Biochemist: The target is barrier-to-autointegration factor from placental mammals: MTTSQKHRDFVAEPMGEKPVGSLAGIGEVLGKKLEERGFDKAYVVLGQFLVLKKDEDLFREWLKDTCGANAKQSRDCFGCLREWCDAFL

The starting binder is an antibody Fv: VH: QVQLVQSGAEVKKPGASVKVSCKASGYNFIGSFINWMRQAPGQGLEWMGWIFAYVGVTTYADKFQGRVTFTLDTSISTAYMELSRLRSDDTAVYYCARLGPGDPSDLKWFGIWGQGTLVTVSS VL: DVVMTQSPLSLPVTLGQPASISCRSSQSPVNPLAERRRHWYLQKPGQSPQLLIYLLSNRASGVPDRFSGSGSGTDFTLKISRVEAEDVGVYYCMQAIDGLYTFGQGTKLEIK

Predicted structure:
Amino acid sequence: MTTSQKHRDFVAEPMGEKPVGSLAGIGEVLGKKLEERGFDKAYVVLGQFLVLKKDEDLFREWLKDTCGANAKQSRDCFGCLREWCDAFL
Amino acid sequence: QVQLVQSGAEVKKPGASVKVSCKASGYNFIGSFINWMRQAPGQGLEWMGWIFAYVGVTTYADKFQGRVTFTLDTSISTAYMELSRLRSDDTAVYYCARLGPGDPSDLKWFGIWGQGTLVTVSS
Amino acid sequence: DVVMTQSPLSLPVTLGQPASISCRSSQSPVNPLAERRRHWYLQKPGQSPQLLIYLLSNRASGVPDRFSGSGSGTDFTLKISRVEAEDVGVYYCMQAIDGLYTFGQGTKLEIK
């Protein structure tokens, strides 16, 4: 499986105050929907990921329900957060 | 500039509880991880767990599960550690430390520790 | 649970000589990123611990270049190329696996 440049960029360093659209799988459309629900920073989505105990099925379903992510988008976002946690958490 | 300042020393009797505070300044408290450690006299460091300051999700070391509670007051950038049913072997210096995402240019995000809080449990 | 075995526990060193401290984890890392989640702290007498090395081999701000970290698999090492008097204290390794953190027992470094 090939990771995107966006994925590699996100996991290369601490996320800081980066916008939610910095997450792999989260483009402008999904980012706007997440922002409307109060998930405007990547670390806010990380918070939800941790509340769900990094469970893939629960997180991807939450993302689908929250912003309409498709299977690829939710898989990419999950993998991005998981790898970031492996690198920094 | 980045600091964690802890509450003062406490003396407690066995069976009581203690609540130690850890006030953060010099960075955005929300979105960071606060770890708690302790160190008994003459002993090594022992990790107790962490709390994520955005949503208050916690992880506790197994040894402390059921006795320790981490909480937050985000309005004053403060984390708390409460340890209940104290025993004499809970006598230790308790530390908070920041671990978590900061600005990518901030190399101190793995290494900021509070000054420690001595908790003495004696009858 | 993960056990971190640090050696030696006591390290008397002649001023100006090299020193080496090792840690071994009872659990192999599941991937290369988890292997890097290894840090070193120094606690000088009467002080809080301070970060020396983070993410296996990166020196924290203000740490002299005579300190270096390395490792792979279950083992990782802190080296001091030339010990100075200010290096006295207790050195702790730490590893994070799956959000669970484990400290080594500590190595007390003394000038003999």
């Amino acid at each position: 499986m090939t990771t995107s440049q966006k994925h590699r960029d996100f996991v290369a360093e601490p996320m800081g105050e980066k916008p939610v659209g910095s997450l792999a799988g989260i483009g402008e459309v999904l980012g706007k929907k997440l922002e409307e629900r109060g998930f405007d920073k990547a670390y806010v989505v990380l918070g939800q990921f941790l509340v769900l105990k990094k469970d893939e099925d629960l997180f991807r379903e939450w993302l689908k329900d929250t912003c309409g992510a498709n299977a690829k988008q939710s898989r990419d976002c999950f993998g991005c957060l998981r790898e970031w946690c492996d690198a920094f958490l | 500039q980045v600091q964690l300042v802890q509450s003062g020393a406490e003396v407690k009797k066995p069976g009581a509880s203690v609540k130690v505070s850890c006030k953060a300044s010099g960075y955005n408290f929300i979105g960071s991880f606060i770890n708690w450690m302790r160190q008994a006299p003459g002993q090594g460091l022992e990790w107790m767990g962490w709390i994520f300051a955005y949503v208050g999700v916690t992880t506790y070391a197994d040894k402390f599960q059921g006795r320790v509670t981490f909480t937050l007051d985000t309005s004053i950038s403060t984390a708390y550690m409460e340890l209940s049913r104290l025993r004499s072997d809970d006598t230790a210096v308790y530390y908070c430390a920041r671990l978590g995402p900061g600005d990518p240019s901030d190399l101190k995000w793995f290494g900021i520790w509070g000054q420690g809080t001595l908790v003495t449990v004696s009858s | 649970d993960v056990v971190m075995t640090q050696s030696p526990l006591s390290l008397p060193v002649t001023l100006g000589q090299p020193a080496s401290i090792s840690c071994r984890s009872s659990q192999s890392p599941v991937n290369p990123l988890a292997e890097r989640r290894r840090h070193w702290y120094l606690q000088k007498p009467g002080q809080s611990p301070q970060l020396l090395i983070y993410l296996l081999s990166n020196r924290a701000s203000g740490v002299p270049d005579r300190f270096s970290g390395s490792g792979s698999g279950t083992d990782f090492t802190l080296k001091i190329s030339r010990v100075e008097a200010e290096d006295v204290g207790v050195y702790y390794c730490m590893q994070a696996i799956d959000g669970l953190y484990t400290f080594g027992q500590g190595t007390k470094l003394e000038i003999k």

Where do they meet?

Structural biologist: On a largely helical surface. The heavy chain covers target Tyr43 through Val51, while the light chain meets the C-terminal stretch, Glu83 through Leu89. Binder residues carry H: or L: and are numbered sequentially along each chain; target residues have no prefix. The structures are models, so every effect on binding is a prediction, not a measurement.

Biochemist: What does H:W109F do in CDR-H3?

Structural biologist: H:Trp109 has no consistent contact with the target. The mutant is expected to be a much weaker binder, and it cannot be placed reliably. The indole may support the loop's shape, but direct contacts don't explain the result.

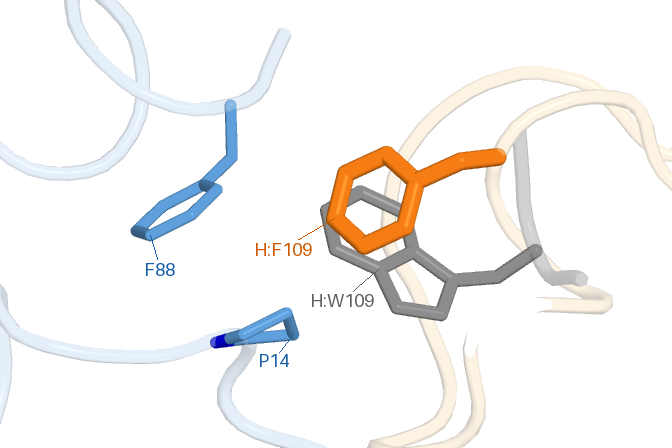
H:W109F, with the old side chain gray, the new one orange, and target Pro14 and Phe88 blue. In every panel, a dashed line is a polar contact in that particular model; the description keeps to bonds found in a majority of the models.

Biochemist: And H:G102V, in the same loop?

Structural biologist: H:Gly102 grazes Pro14, Met15 and Gly16. Predicted binding is about the same. Valine forms a backbone-to-backbone hydrogen bond with Gly16 and rests against Trp84, but H:Pro101 loses Trp84 and L:Leu33 loses Asp86, so the gains and losses may cancel.

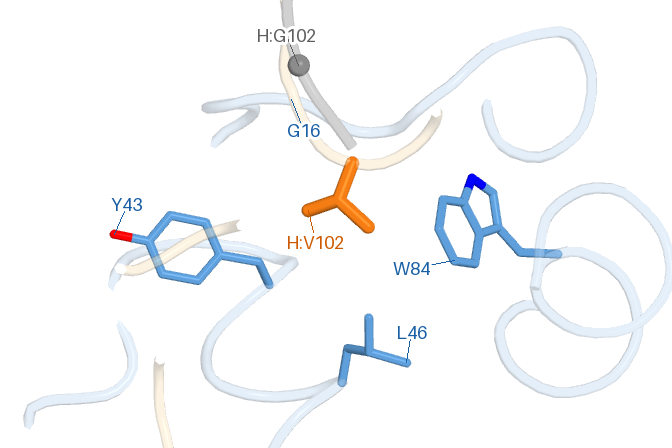
H:G102V near target Gly16, Tyr43, Leu46 and Trp84, with the old binder overlaid on the new pose.

Biochemist: What about H:F33Y with H:W109T?

Structural biologist: H:Phe33, in CDR-H1, sits against Leu46, Leu50 and Leu89, while H:Trp109 has no regular target partner. The pair is strongly disfavored by the calculation, leaving no dependable pose. A hydroxyl among leucines could be costly, though losing the tryptophan might be enough alone.

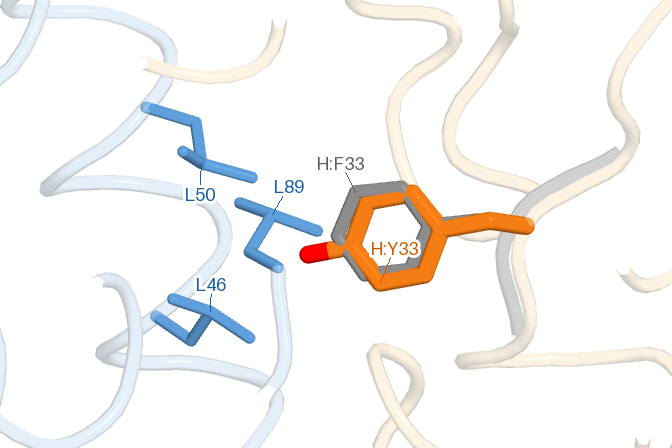
H:F33Y beside target Leu46, Leu50 and Leu89.

Biochemist: How does H:L99P with L:Y101R fare?

Structural biologist: H:Leu99, in CDR-H3, makes no lasting target contact; L:Tyr101, in CDR-L3, hydrogen-bonds to the Leu89 backbone. Together the mutations are predicted to destabilize the complex, and the new contacts are uncertain. Proline may distort its loop, or arginine may fail to replace the tyrosine's bond.

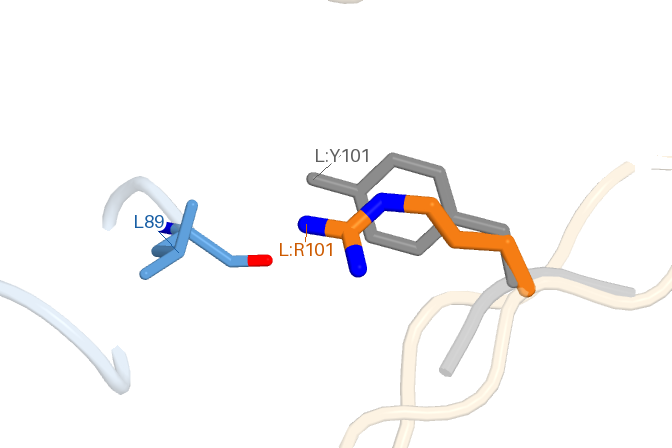
L:Y101R near target Leu89, with the mutant overlaid on the earlier pose.

Biochemist: What if H:W109G removes that side chain entirely?

Structural biologist: Again, the tryptophan has no steady contact to surrender. This mutant is expected to be a weaker binder. Glycine makes no contact either, and H:Pro104 loses Glu13, L:Leu33 loses Asp86, and L:Leu55 loses Phe88. That suggests an indirect structural role, though not simply bulk, since phenylalanine fares worse than glycine.

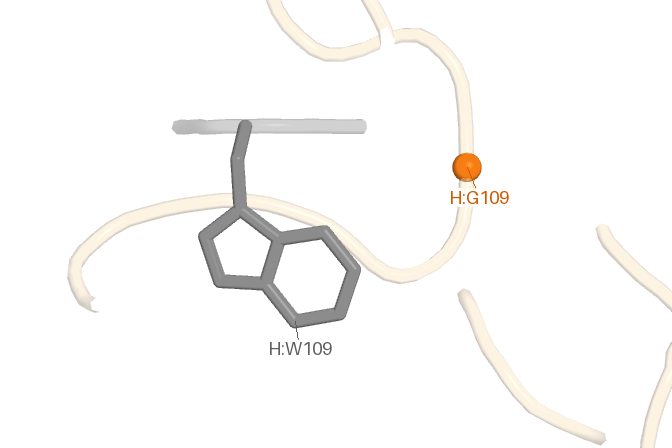
H:W109G, with the old binder overlaid on the new pose and no target residue near enough to draw.

Biochemist: And H:Y54H with L:L55F?

Structural biologist: H:Tyr54, in CDR-H2, lies against Tyr43 and Val44; L:Leu55, in CDR-L2, meets Phe88. The calculation finds little difference. Histidine keeps only Val44, phenylalanine keeps Phe88, and H:Pro104 loses Glu13. The replacement rings apparently preserve enough packing.

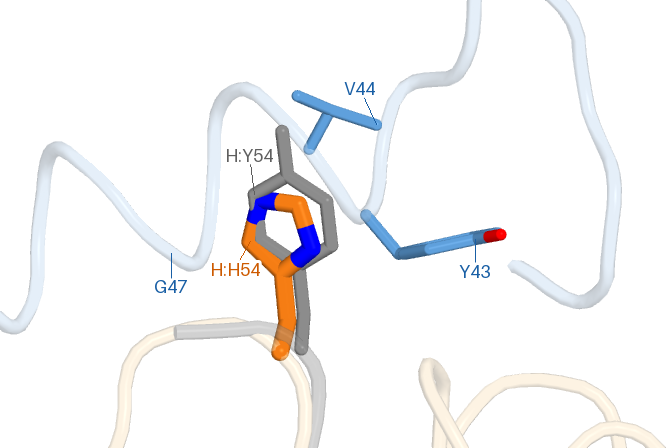
H:Y54H beside target Tyr43, Val44 and Gly47.

Biochemist: What happens with H:G31I and H:D103N?

Structural biologist: H:Gly31, in CDR-H1, just brushes Tyr43, as H:Asp103 in CDR-H3 does Gly16. Expected binding is essentially unchanged. Isoleucine settles against Tyr43, asparagine skims Pro14, Gly16 and Glu17, and L:Leu33 loses Asp86, perhaps offsetting the added packing.

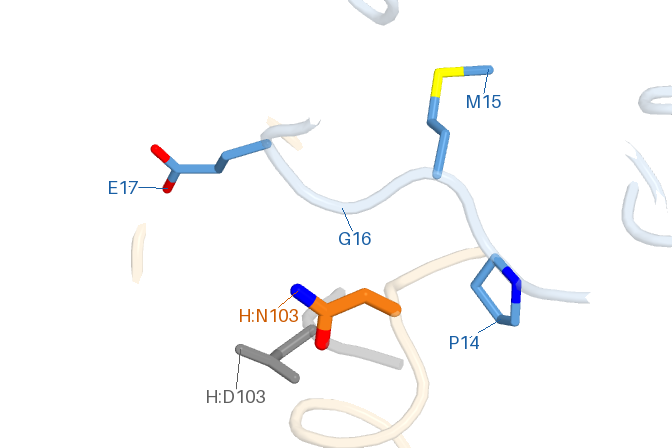
H:D103N near target Pro14, Met15, Gly16 and Glu17.

Biochemist: Does H:I30V matter?

Structural biologist: H:Ile30, in CDR-H1, makes glancing contact with Tyr43. The mutation is predicted to be neutral. Valine touches Tyr43 just as lightly, so the missing carbon probably contributes little.

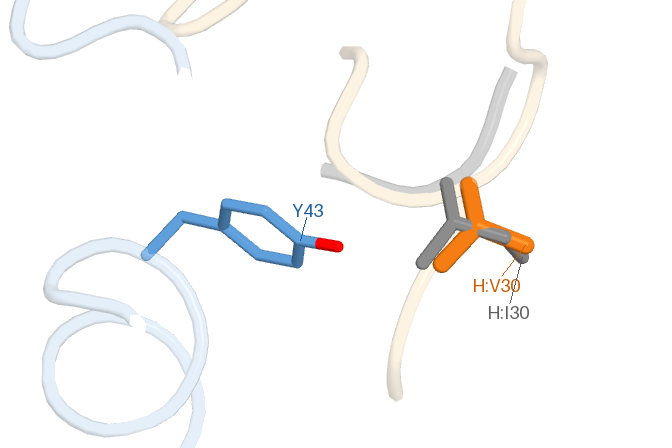
H:I30V beside target Tyr43.

Biochemist: How about H:F33M with H:D103S?

Structural biologist: H:Phe33 occupies the leucine patch, and H:Asp103 grazes Gly16. The pair is predicted to destabilize the complex greatly, with no trustworthy pose. Flexible methionine may fill the patch less well than a flat ring, but the serine's effect cannot be separated out.

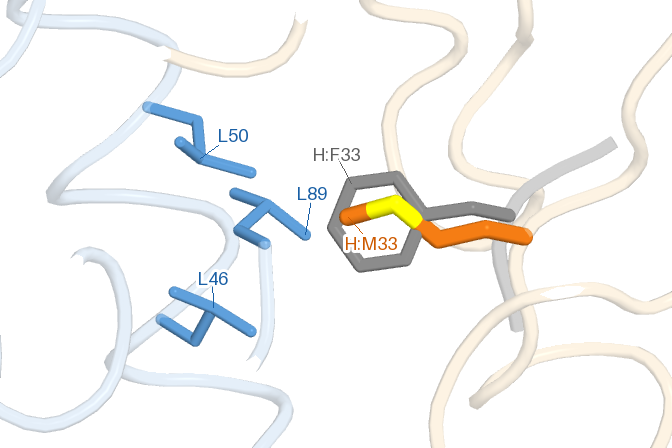
H:F33M beside target Leu46, Leu50 and Leu89.

Biochemist: And H:V57S in CDR-H2?

Structural biologist: H:Val57 nestles against Leu50 and Val51. The mutant is expected to be a far weaker binder, and its placement is unresolved. Small, polar serine is probably a poor cover for those hydrophobic side chains.

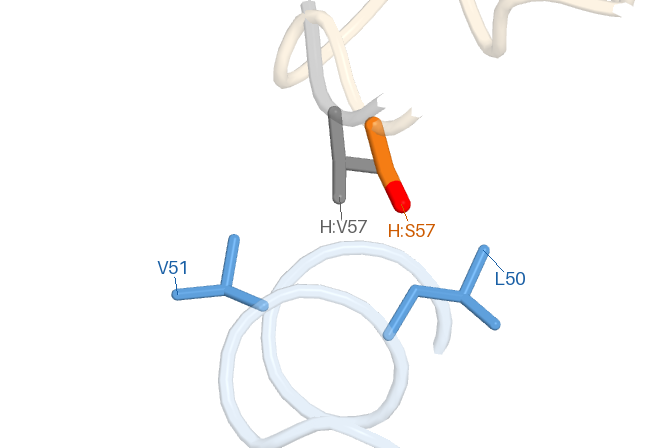
H:V57S beside target Leu50 and Val51.

Biochemist: What does adding a hydroxyl through H:F52Y do?

Structural biologist: H:Phe52, also in CDR-H2, lies over Gly47 and Leu50. Computed binding stays roughly level. Tyrosine keeps both, adds Leu46 and hydrogen-bonds to the Tyr43 backbone. Light-chain losses may balance that: L:Asn31 loses its bond to Asp86, and L:Arg37 loses both its Phe88 contact and its bond to Leu89.

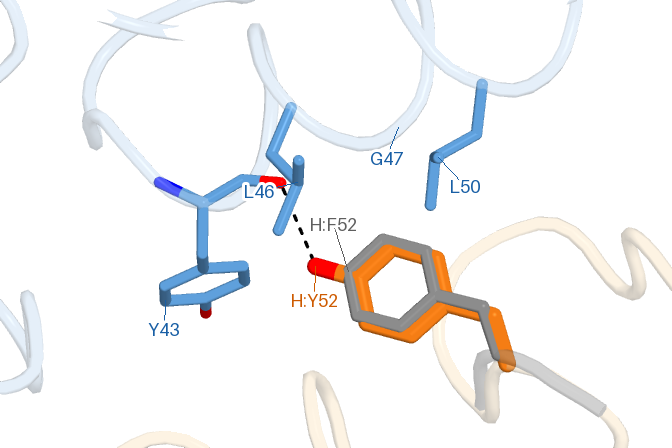
H:F52Y among target Tyr43, Leu46, Gly47 and Leu50.

Biochemist: What about L:L33Y with L:R37N, both in CDR-L1?

Structural biologist: L:Leu33 contacts Glu83, Asp86 and Ala87. L:Arg37 stretches along Asp86 through Leu89, hydrogen-bonding to the Leu89 backbone. The mutant is strongly favored by the calculation and replaces the starting design as the current lead. Tyrosine keeps the leucine's partners and reaches Val11. Asparagine hydrogen-bonds to the backbones of Asp86 and Ala87 and rests against Ala87 and Phe88. A short amide plausibly suits the exposed backbone at a helix end, while the ring covers more surface, but neither mutation can be credited alone.

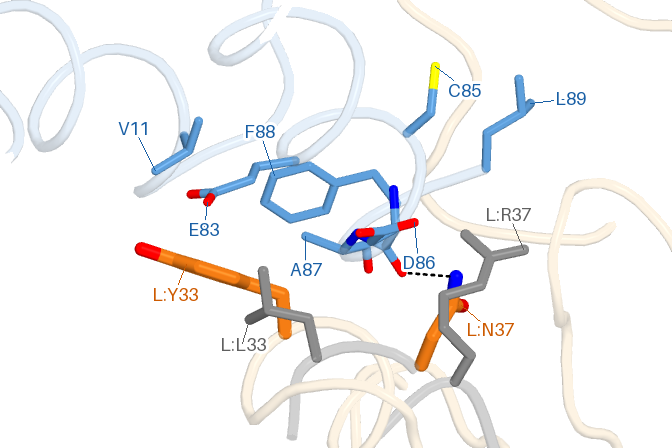
L:R37N and L:L33Y with target Val11, Glu83 and Cys85 through Leu89.

Biochemist: On that background, what does L:N37Q do?

Structural biologist: L:Asn37 combines those backbone bonds with packing against Ala87 and Phe88. Lengthening it is predicted to destabilize the complex severely. Glutamine keeps the bonds but loses the packing. L:Tyr33 loses Val11 while gaining a hydrogen bond to Glu83, and the bond from L:Asn31 to Asp86 becomes a simple contact. The extra methylene seems to upset the fit across the loop.

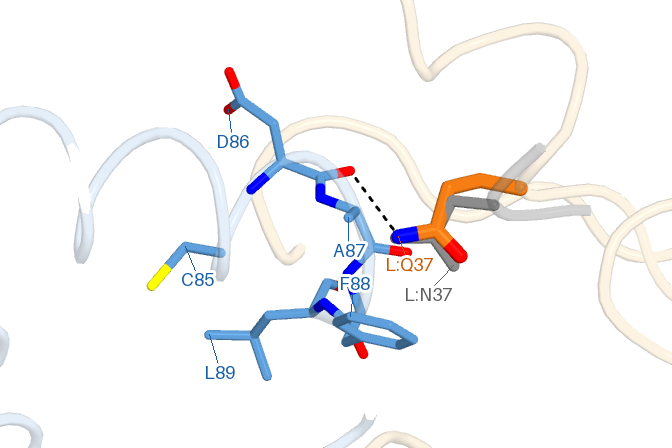
L:N37Q beside target Cys85 through Leu89.

Biochemist: And H:V55N in CDR-H2?

Structural biologist: H:Val55 touches Gly47 and Val51. This mutant is expected to be a stronger binder and becomes the current lead. Asparagine stays against Gly47 and hydrogen-bonds to its backbone, while H:Trp50 gains contact with Leu50. Glycine leaves the helix backbone accessible, which may explain why an amide suits this otherwise hydrophobic neighborhood.

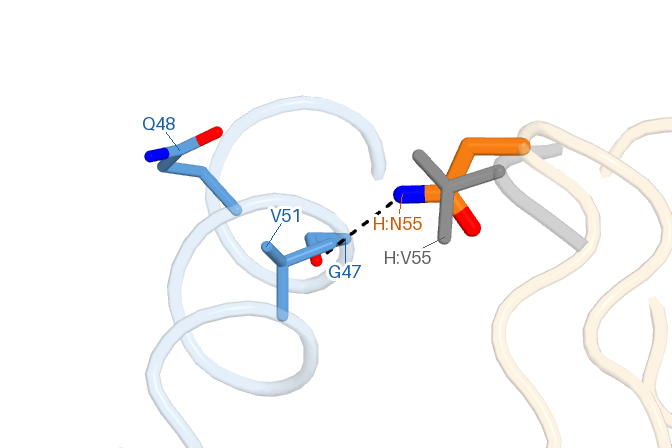
H:V55N beside target Gly47, Gln48 and Val51.

Biochemist: How does H:F52H compare?

Structural biologist: In the current lead, H:Phe52 rests on Tyr43 and Gly47. Histidine is heavily disfavored by the calculation, and no reliable arrangement emerges. Given the earlier tolerance of tyrosine, this position probably needs a larger, more hydrophobic ring than imidazole.

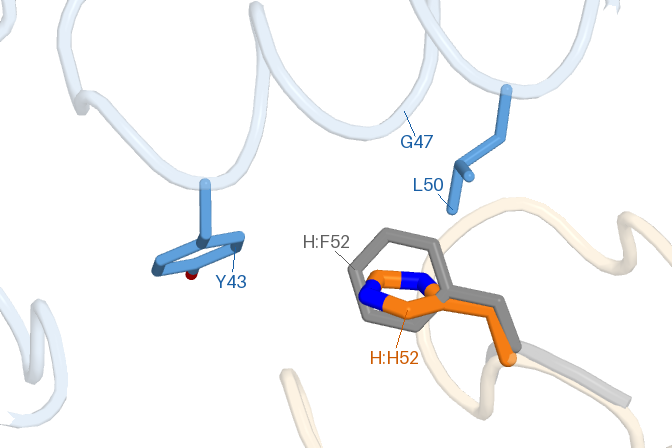
H:F52H near target Tyr43, Gly47 and Leu50, with the mutant overlaid on the earlier pose.

Biochemist: What about H:I30M with L:R36F?

Structural biologist: H:Ile30 brushes Tyr43, and L:Arg36, in CDR-L1, skims Ala87 and Phe88. The mutant is expected to be a much weaker binder. Methionine still brushes Tyr43, while phenylalanine finds no steady partner. Elsewhere, H:Trp50 loses Leu50, H:Phe52 loses Tyr43 and H:Pro101 loses Phe88, although H:Lys108 and H:Trp109 pick up Phe88 and L:Tyr33 bonds to Glu83. The interface appears to shift, but these exchanges don't clearly explain so large a penalty.

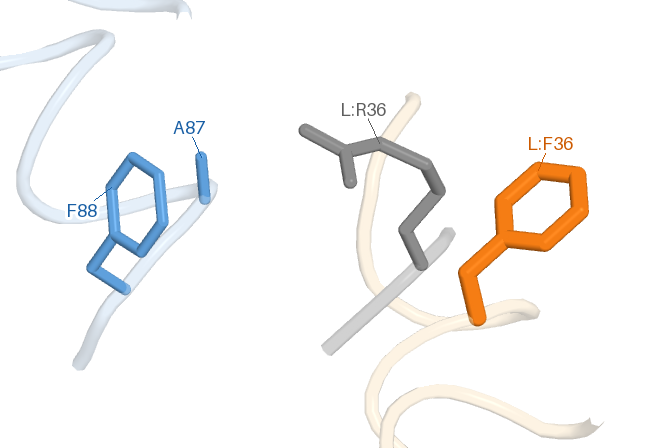
L:R36F near target Ala87 and Phe88.

Biochemist: And H:G31L with H:P101I?

Structural biologist: H:Gly31 scarcely reaches Tyr43, and H:Pro101, in CDR-H3, leans on Phe88. The pair is predicted to stabilize the complex, making this mutant the current lead. Leucine contacts Glu17 and Tyr43. Isoleucine meets Tyr43 and Trp84, and its backbone hydrogen-bonds to those of Met15 and Gly16. H:Phe52 trades Tyr43 for Leu46 and H:Trp109 gains Phe88, while H:Phe33 loses Leu46 and H:Asn28 loses its bond to Glu17. Replacing proline frees a backbone NH, which may help alongside the added hydrophobic surface.

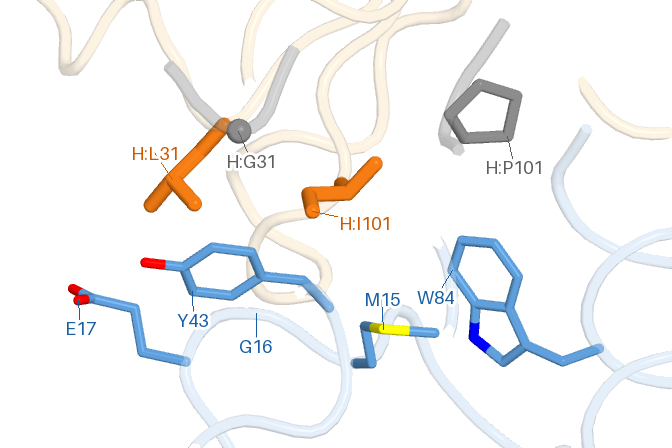
H:P101I and H:G31L near target Met15, Gly16, Glu17, Tyr43 and Trp84, with the old binder overlaid on the new pose.

Biochemist: What does H:I101G with H:W109Q do?

Structural biologist: H:Ile101 holds the contacts just described, and H:Trp109 now touches Phe88. Predicted binding hardly changes, so the current lead stays. Glycine only grazes Phe88 and Leu89, and glutamine has no consistent partner. Contacts gained by H:Phe33 with Leu46, H:Trp50 with Leu89 and L:Asn37 with Ala87 may compensate. Neither replaced residue looks indispensable in this setting.

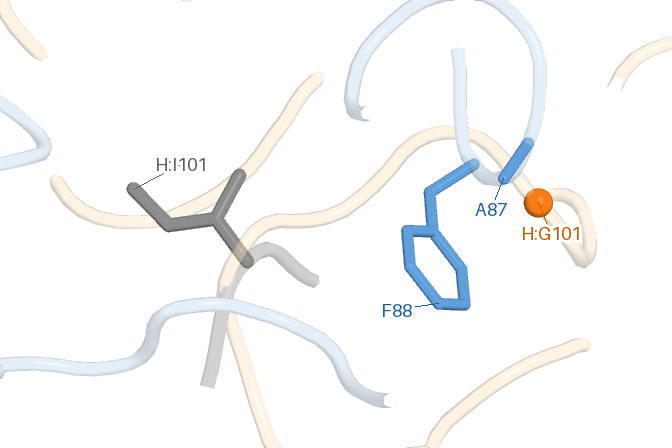
H:I101G near target Ala87 and Phe88, with the old binder overlaid on the new pose.

Biochemist: Which design comes out best overall?

Structural biologist: The one carrying L:L33Y, L:R37N, H:V55N, H:G31L and H:P101I. Its interface is confidently modeled, and it is expected to be a far stronger binder than the start: VH: QVQLVQSGAEVKKPGASVKVSCKASGYNFILSFINWMRQAPGQGLEWMGWIFAYNGVTTYADKFQGRVTFTLDTSISTAYMELSRLRSDDTAVYYCARLGIGDPSDLKWFGIWGQGTLVTVSS VL: DVVMTQSPLSLPVTLGQPASISCRSSQSPVNPYAERNRHWYLQKPGQSPQLLIYLLSNRASGVPDRFSGSGSGTDFTLKISRVEAEDVGVYYCMQAIDGLYTFGQGTKLEIK

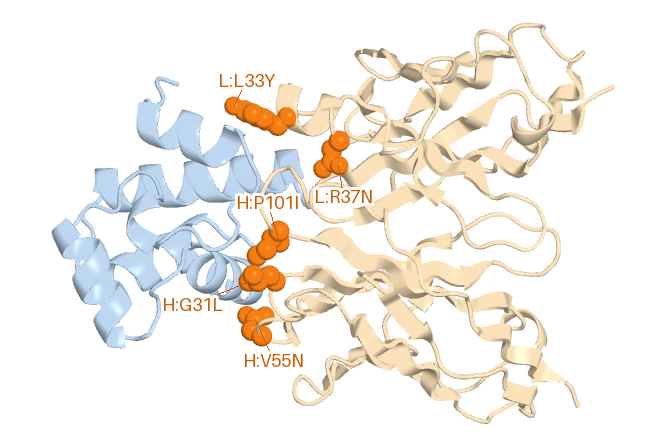
The whole final complex, with the target pale blue, the binder pale orange and side chains that differ from the start as orange spheres.

Biochemist: So what does this target want from a binder?

Structural biologist: The predictions favor hydrophobic cover from Tyr43 to Val51, with phenylalanine or tyrosine at H:52, valine at H:57 and probably phenylalanine at H:33. They also favor short amides where target backbone is accessible: H:Asn55 at Gly47 and L:Asn37 at Asp86. L:Tyr33 extends coverage to Val11, and H:Leu31 and H:Ile101 gather around Tyr43, although the evidence for these comes from paired mutations and the isoleucine appears replaceable.

The predictions argue against serine at H:57, histidine at H:52 and the longer glutamine at L:37. They also advise caution with residues that have little direct contact, such as H:Trp109, whose replacement is costly in the starting design yet tolerated in a later pairing. An added contact seems worthwhile only if the rest of the interface doesn't lose as much in return.